User: How can a nanobody grip a site that combines an exposed strand edge, greasy side chains and a helix carrying both kinds of charge? The target is a DUF6054 family protein from Streptococcus.

Target: MDLRAKQLIGNFSATLEEVTALLKEQLEGKLIFESWRTTTDTKVVLLIFEYYYIVSGGAVFSNSESSSLTIMLTQNPDYQTADLVGSGHGGRMFSEIGQNWSHVLDAEKILYRNGFSNYR

Starting nanobody: QVQLQESGGGLVQAGGSLRLSCAASGSTSRFRKTGWYRQAPGKQRELLASITNDGTTNYADSVKDRFTISRDNAKNTVYLQINSLKPEDTAVYYCNSELLLSSNVYLLYWGQGTQVTVSS

Structure prediction before any mutation:
């Protein structure tokens, strides 16, 4: 029910740099954080995208809401992984889990096109 | 100004089917995504399916083998076909649409909802 996160495994068909560029190009959120870390055999990038909503309609009053999408891409010699987490708080009109999940699905689609699949 | 109206709900026996409609009162050419959600009493609103302006669809795992989302642009309507209905599918079903206002700012429209009741 509260499935606001996805874990994916990649097949090395794209580099983390290539995937990051596609995410930045294709996701409509504002990139507010990008940080790369490299150890001896592991590369990690953390990306945070922010989305801003003006909510209207239904039985609830209009409200201003925000949500974020956090993406961590990890690569070592044995595997690539992607962790996708949607988060955010909102008022009654903002179905937080639904909107946050929608951003996770958008990113998942891009990752599927670039060699990632469901981890489990 | 855009308004969304759901229709097609009702009382149906388990195993039955319904087609829900989400009709927009304005052009949908600017919408990036339309989604179907449901909310059962005492539960959070959950995303079921979405369709983008380019026709790309996504489904929640819980419904992907029974629900189908589609769009008729000539009628400004998005449909949700819901098959093999179970009593646990009883809920108010809502559609929403997202309109991109600027870079990462969206206007999110919700419909008023349509009740689906599945009897055993």

Expert: It has to satisfy backbone hydrogen bonds while matching the side chains around them. At the start, CDR3 pairs with the target strand from Tyr52 to Ser56, while CDR1, CDR2 and the framework meet the helix bearing target Trp101. All structures and outcomes here are computed, and none is a measurement. Numbering runs sequentially along each chain, with no antibody scheme.

User: Take the best design so far as the baseline. What does the binder mutation Val105→Trp do in CDR3?

Expert: Predicted binding is unchanged, so valine stays. Valine only grazes target Tyr52 and Ile54, whereas tryptophan lies against both, plus Tyr53 and Ser64. Neighbouring binder Asn104 loses contacts, which may offset the gain.

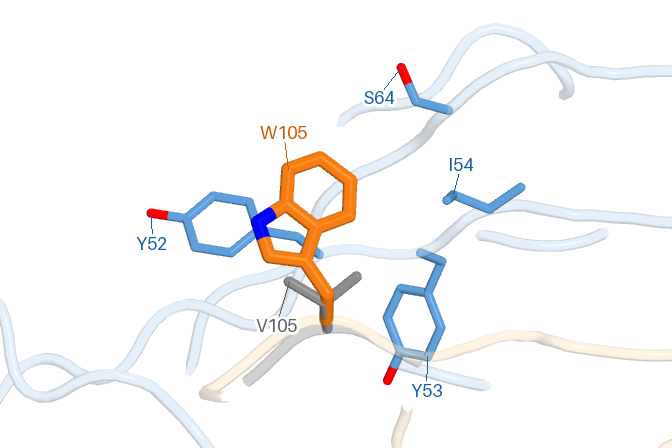
Val105→Trp beside target Tyr52, Tyr53, Ile54 and Ser64, with the old side chain gray, the new one orange and target residues blue. Here and below, any dashes link polar atoms that lie close in one sampled model; only those that persist from model to model count as bonds in the text.

User: And Leu108→Met, further along CDR3?

Expert: The mutant scores level with the baseline and is not kept. Methionine reproduces leucine's contacts with target Tyr53, Val55 and Gln99, plausibly because it is similarly sized and nonpolar.

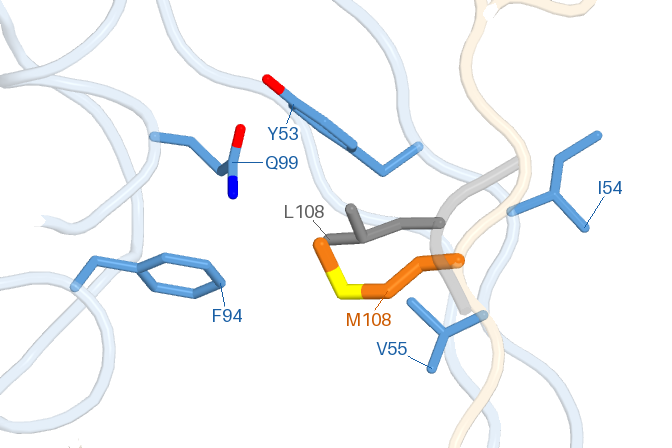
Leu108→Met among target Tyr53, Val55 and Gln99.

User: What about Val105→Pro?

Expert: Predicted binding is reduced. No reliable pose emerges to compare with valine's light contacts. Proline restricts the backbone, so it may distort the stretch that pairs with the target strand.

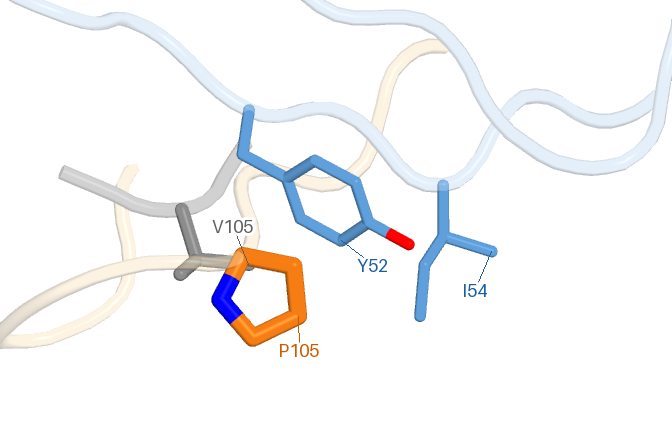
Val105→Pro with target Tyr52 and Ile54.

User: Does Asn58→Lys in CDR2 matter?

Expert: The predicted effect is neutral, and asparagine remains. Either side chain rests against target Leu105, although the pose shifts and binder Lys33 loses its bonds to target Ser102 and Asp106.

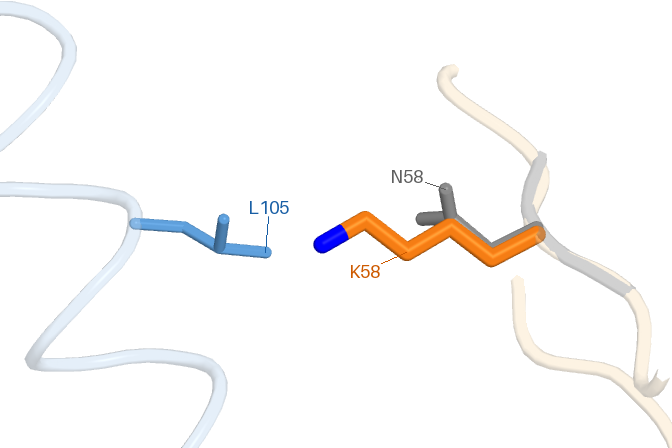
Asn58→Lys near target Leu105, with the old binder laid onto the new pose.

User: How does Tyr106→Phe fare in CDR3?

Expert: Predicted binding is improved, making this the baseline. Tyrosine's hydrogen bond and packing with target Glu28 go, but the ring still meets target Tyr51 and Tyr53, and the backbone pairing holds. Perhaps the hydroxyl's bond does not repay the cost of shedding water in this aromatic patch.

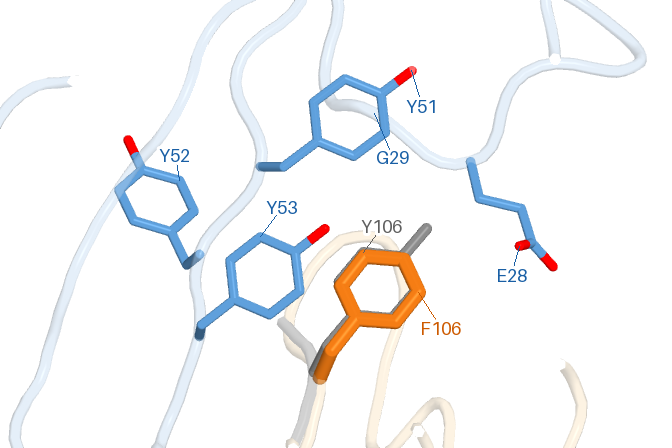
Tyr106→Phe beside target Glu28, Tyr51 and Tyr53.

User: What comes of Thr56→Asp in CDR2?

Expert: Predicted binding stays about the same, so threonine is retained. Its hydrogen bond and packing with target Lys109 give way to salt bridges with Lys109 and Arg113. Surface charge pairs compete with water, which may explain the even trade.

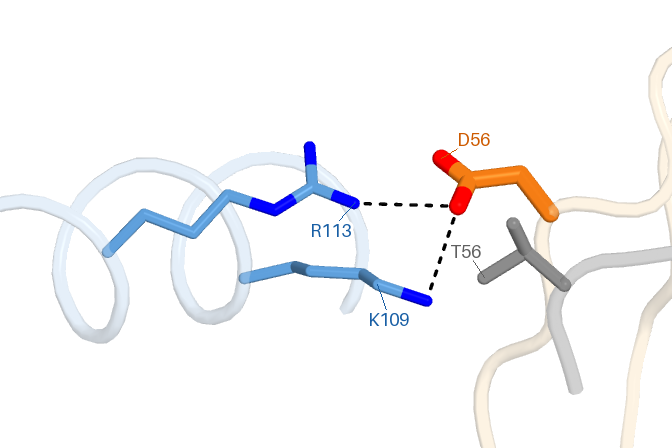
Thr56→Asp with target Lys109 and Arg113.

User: And Lys33→Arg in CDR1?

Expert: Predicted binding is stronger, and arginine joins the baseline. Like lysine, it bonds to target Ser102 and Asp106, but it also presses against Trp101 and Ser102 and reaches the latter's backbone. Its broad, flat guanidinium group seems to suit this helix by supplying packing as well as charge.

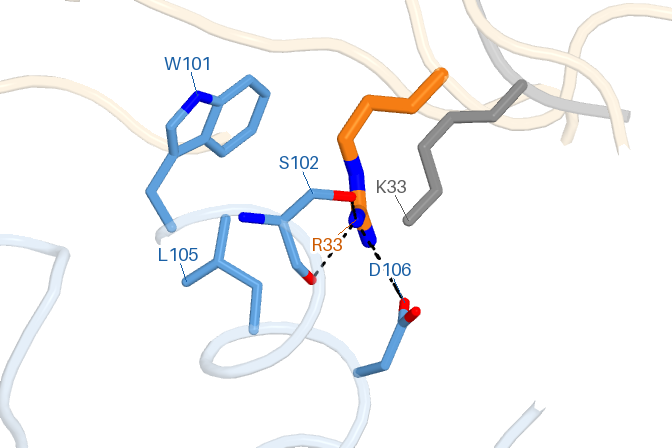
Lys33→Arg beside target Trp101, Ser102, Leu105 and Asp106.

User: What happens with Glu98→Lys + Ser103→Gly + Leu107→Phe, all in CDR3?

Expert: The predicted effect is positive, and all three carry forward. Glutamate hydrogen-bonds to target Gln99 and Ser102, while lysine keeps Ser102 and both bonds to and lies along target Tyr53. Binder position 103 still only brushes target Glu28, and position 107 still meets target Ile54. Lysine changes the contacts most visibly, but no mutant isolates it, so the credit belongs to the set.

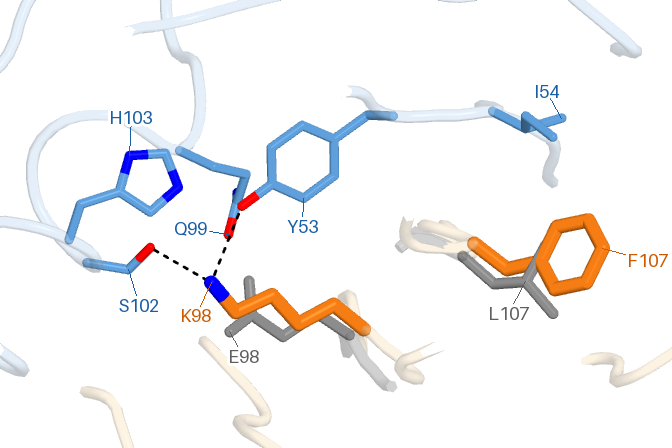
Glu98→Lys + Leu107→Phe with target Tyr53, Ile54, Gln99 and Ser102.

User: And Ser50→Asn + Val105→Leu + Tyr109→Ser, across CDR2 and CDR3?

Expert: This mutant scores far below the baseline. Binder Ser50 sits against target Trp101, whereas asparagine finds no steady partner. The new leucine adds target Tyr52 to valine's Ile54 contact, and binder position 109 remains marginal. Binder Arg33 also loses packing, so a disturbed helix contact is plausible, but no single mutation can be blamed.

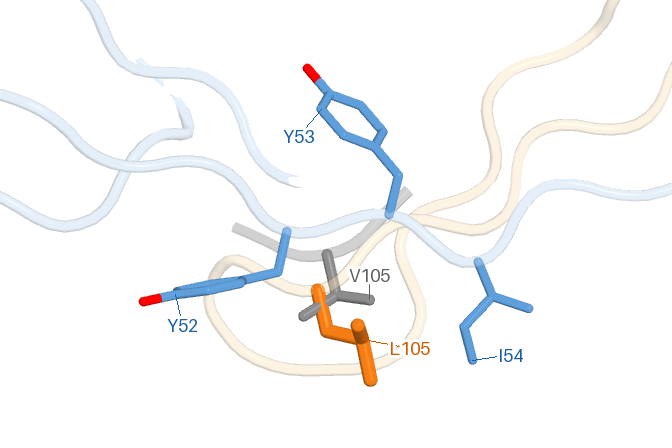
Val105→Leu near target Tyr52, Tyr53 and Ile54.

User: What does Arg33→Gly do?

Expert: Predicted binding is much weaker. Arginine spans target Trp101, Ser102 and Leu105 and forms a salt bridge with Asp106, while glycine makes no lasting contact. Binder Thr56 and Asn58 lose helix contacts too, suggesting that arginine steadies this whole side.

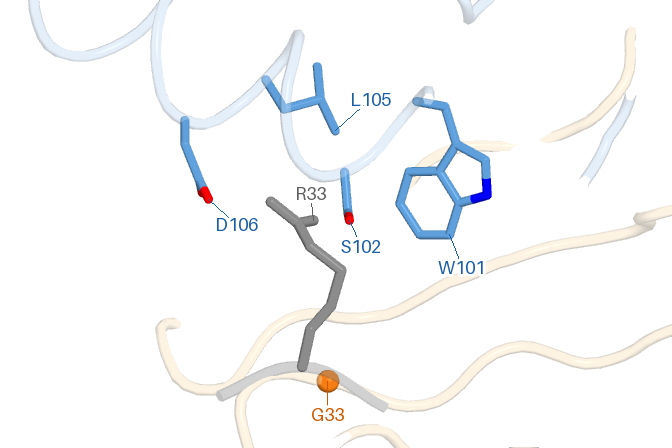
Arg33→Gly beside target Trp101, Ser102, Leu105 and Asp106.

User: How about Asn96→Met, at the base of CDR3?

Expert: The predicted effect is negative. Both residues hardly reach target Gln99, so their own contacts do not explain it. The cost may be indirect, since binder Lys98 lets go of target Tyr53.

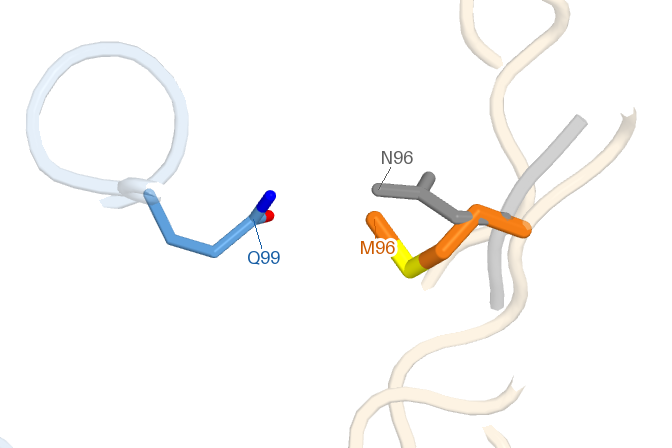
Asn96→Met near target Gln99.

User: What is the outcome for Leu108→Asp?

Expert: Predicted binding is sharply reduced. Aspartate keeps the backbone pairing and hydrogen-bonds to target Gln99, but puts a charge against target Tyr53 and Val55, where leucine offers hydrocarbon. Burying a carboxylate there is probably costly.

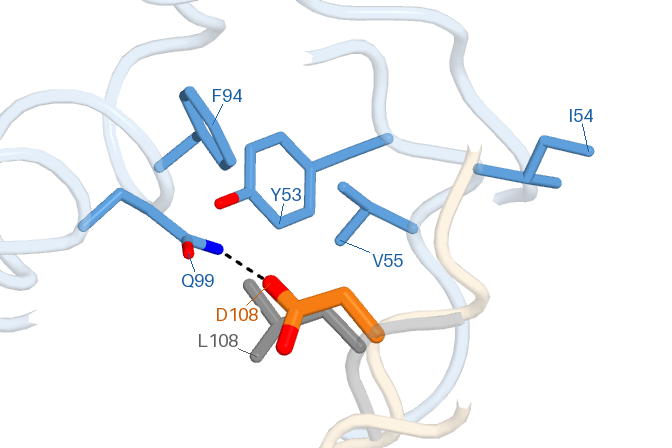
Leu108→Asp among target Tyr53, Val55 and Gln99.

User: And for Leu108→Ile?

Expert: It scores far below the baseline, although isoleucine touches the same target residues as leucine. Elsewhere, binder Lys98 loses target Tyr53 and binder Val105 loses target Ile54. Branching next to the backbone may alter how the loop sits.

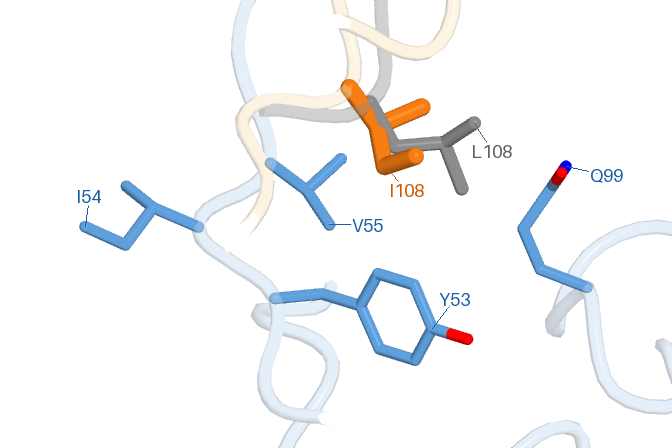
Leu108→Ile with target Tyr53, Ile54, Val55 and Gln99.

User: What about Leu108→Trp?

Expert: Predicted binding is far weaker. Tryptophan keeps leucine's partners and adds target Gly98, yet binder Lys98 loses its hydrogen bond to target Tyr53, and binder Val105 leaves target Ile54. The ring may be too bulky to fit without displacing its neighbours.

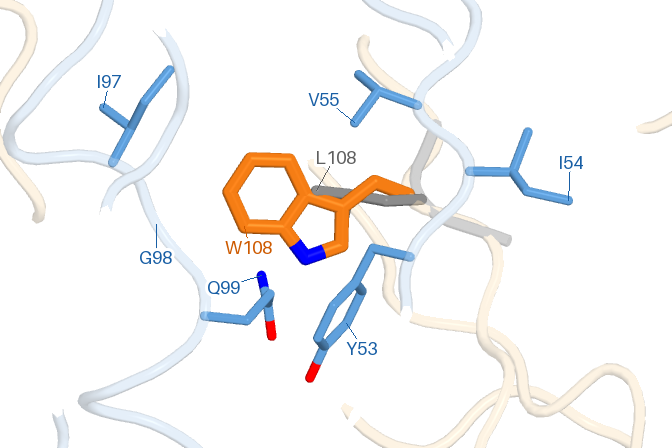
Leu108→Trp among target Tyr53, Val55, Gly98 and Gln99.

User: How does Asn58→Leu compare?

Expert: The predicted effect is strongly negative. Asparagine rests on target Leu105, but leucine meets target Leu3 and Trp101 instead, and binder Arg33 loses its salt bridge to target Asp106. Since lysine is tolerated on an earlier baseline, this position may prefer a polar tip.

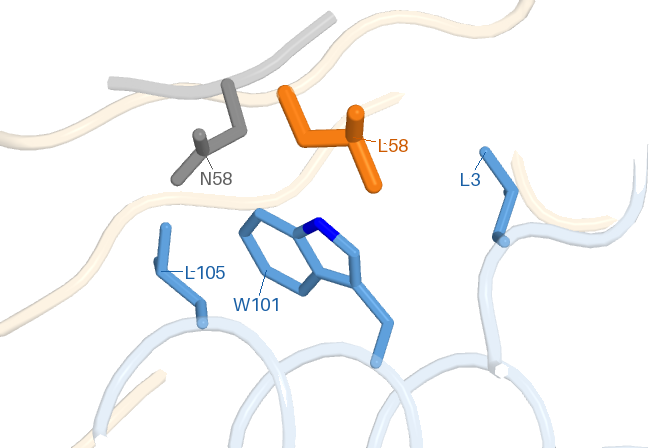
Asn58→Leu with target Leu3, Trp101 and Leu105.

User: And Leu108→Arg?

Expert: Predicted binding is weaker. Arginine retains leucine's contacts and gains a salt bridge to target Glu65, while binder Tyr37 loses its bond to target Gln99. Its flexible stem may partly mimic leucine or methionine, which would explain a smaller penalty than for aspartate, isoleucine or tryptophan.

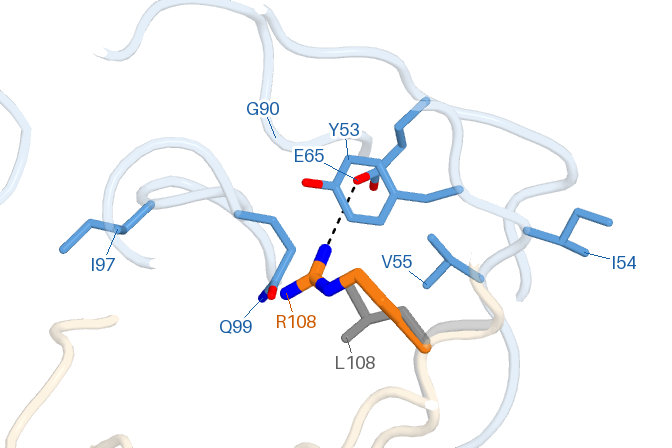
Leu108→Arg beside target Tyr53, Val55, Glu65 and Gln99.

User: What follows from Arg32→His + Leu100→Val + Leu108→Ile, in CDR1 and CDR3?

Expert: Predicted binding is greatly reduced. At target Glu28, histidine trades arginine's salt bridge for a hydrogen bond, and the shorter valine nearly loses touch. Isoleucine keeps leucine's contacts but causes a large drop by itself, so the cost of the other two mutations is unknown.

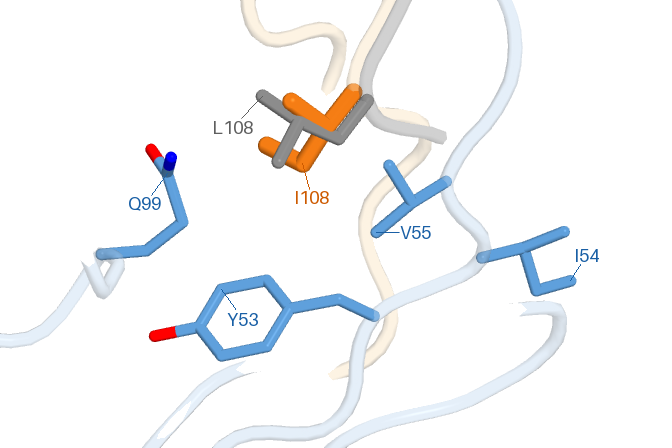
Leu108→Ile near target Tyr53, Ile54, Val55 and Gln99.

User: Where does Arg33→Gln land?

Expert: It scores below the baseline. Glutamine still lies against target Trp101 and Ser102, but gives up Leu105 and offers Asp106 a hydrogen bond in place of a salt bridge. Keeping part of arginine's role may be why it suffers less than glycine.

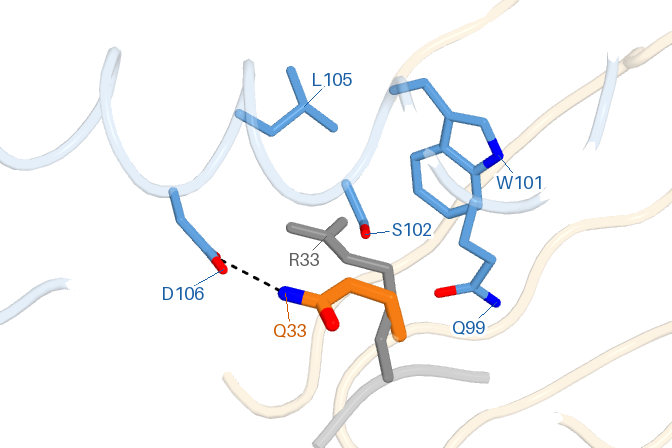
Arg33→Gln with target Trp101, Ser102, Leu105 and Asp106.

User: And Tyr109→Phe in CDR3?

Expert: Predicted binding is unchanged, and tyrosine stays. Either residue only skims target Ser56, so the hydroxyl appears to matter little.

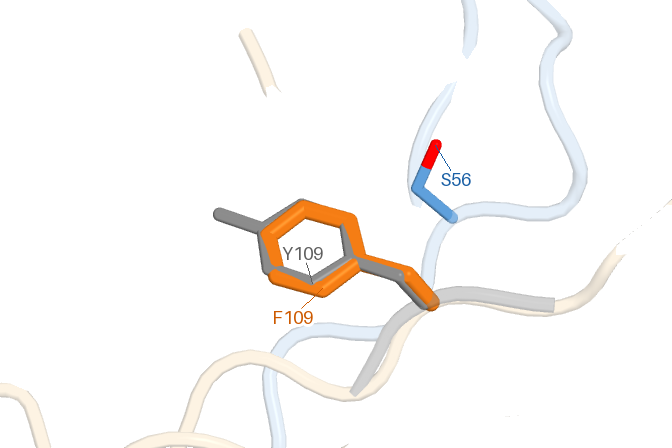
Tyr109→Phe near target Ser56.

User: Which design is best overall?

Expert: The one carrying Lys33→Arg + Glu98→Lys + Ser103→Gly + Tyr106→Phe + Leu107→Phe. Its predicted binding is much stronger than the starting nanobody's, and its interface is modelled with confidence.

Final nanobody: QVQLQESGGGLVQAGGSLRLSCAASGSTSRFRRTGWYRQAPGKQRELLASITNDGTTNYADSVKDRFTISRDNAKNTVYLQINSLKPEDTAVYYCNSKLLLSGNVFFLYWGQGTQVTVSS

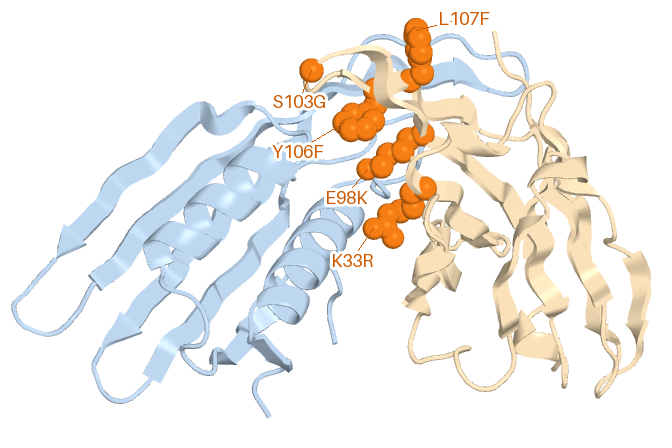
The whole final complex, with the target pale blue, the binder pale orange and side chains that differ from the start as orange spheres.

User: What does this target want from a binder?

Expert: Along the target strand, the predictions favor backbone pairing through binder Asn104, Phe106, Leu108 and Trp110. Position 106 does better with phenylalanine than tyrosine against target Tyr51 and Tyr53. Position 108 suits a medium-sized nonpolar side chain, with leucine and methionine comparable in the starting design.

At the helix, they favor binder Arg33, which combines packing around target Trp101 with a salt bridge to target Asp106, and a polar residue at binder position 58. Binder Lys98, Gly103 and Phe107 are supported as a group.

In the binder, the predictions argue against proline at 105, glycine or glutamine at 33, leucine at 58 and methionine at 96. At 108 they disfavor charge, great bulk and branching beside the backbone, even when the new side chain keeps its partners or gains more.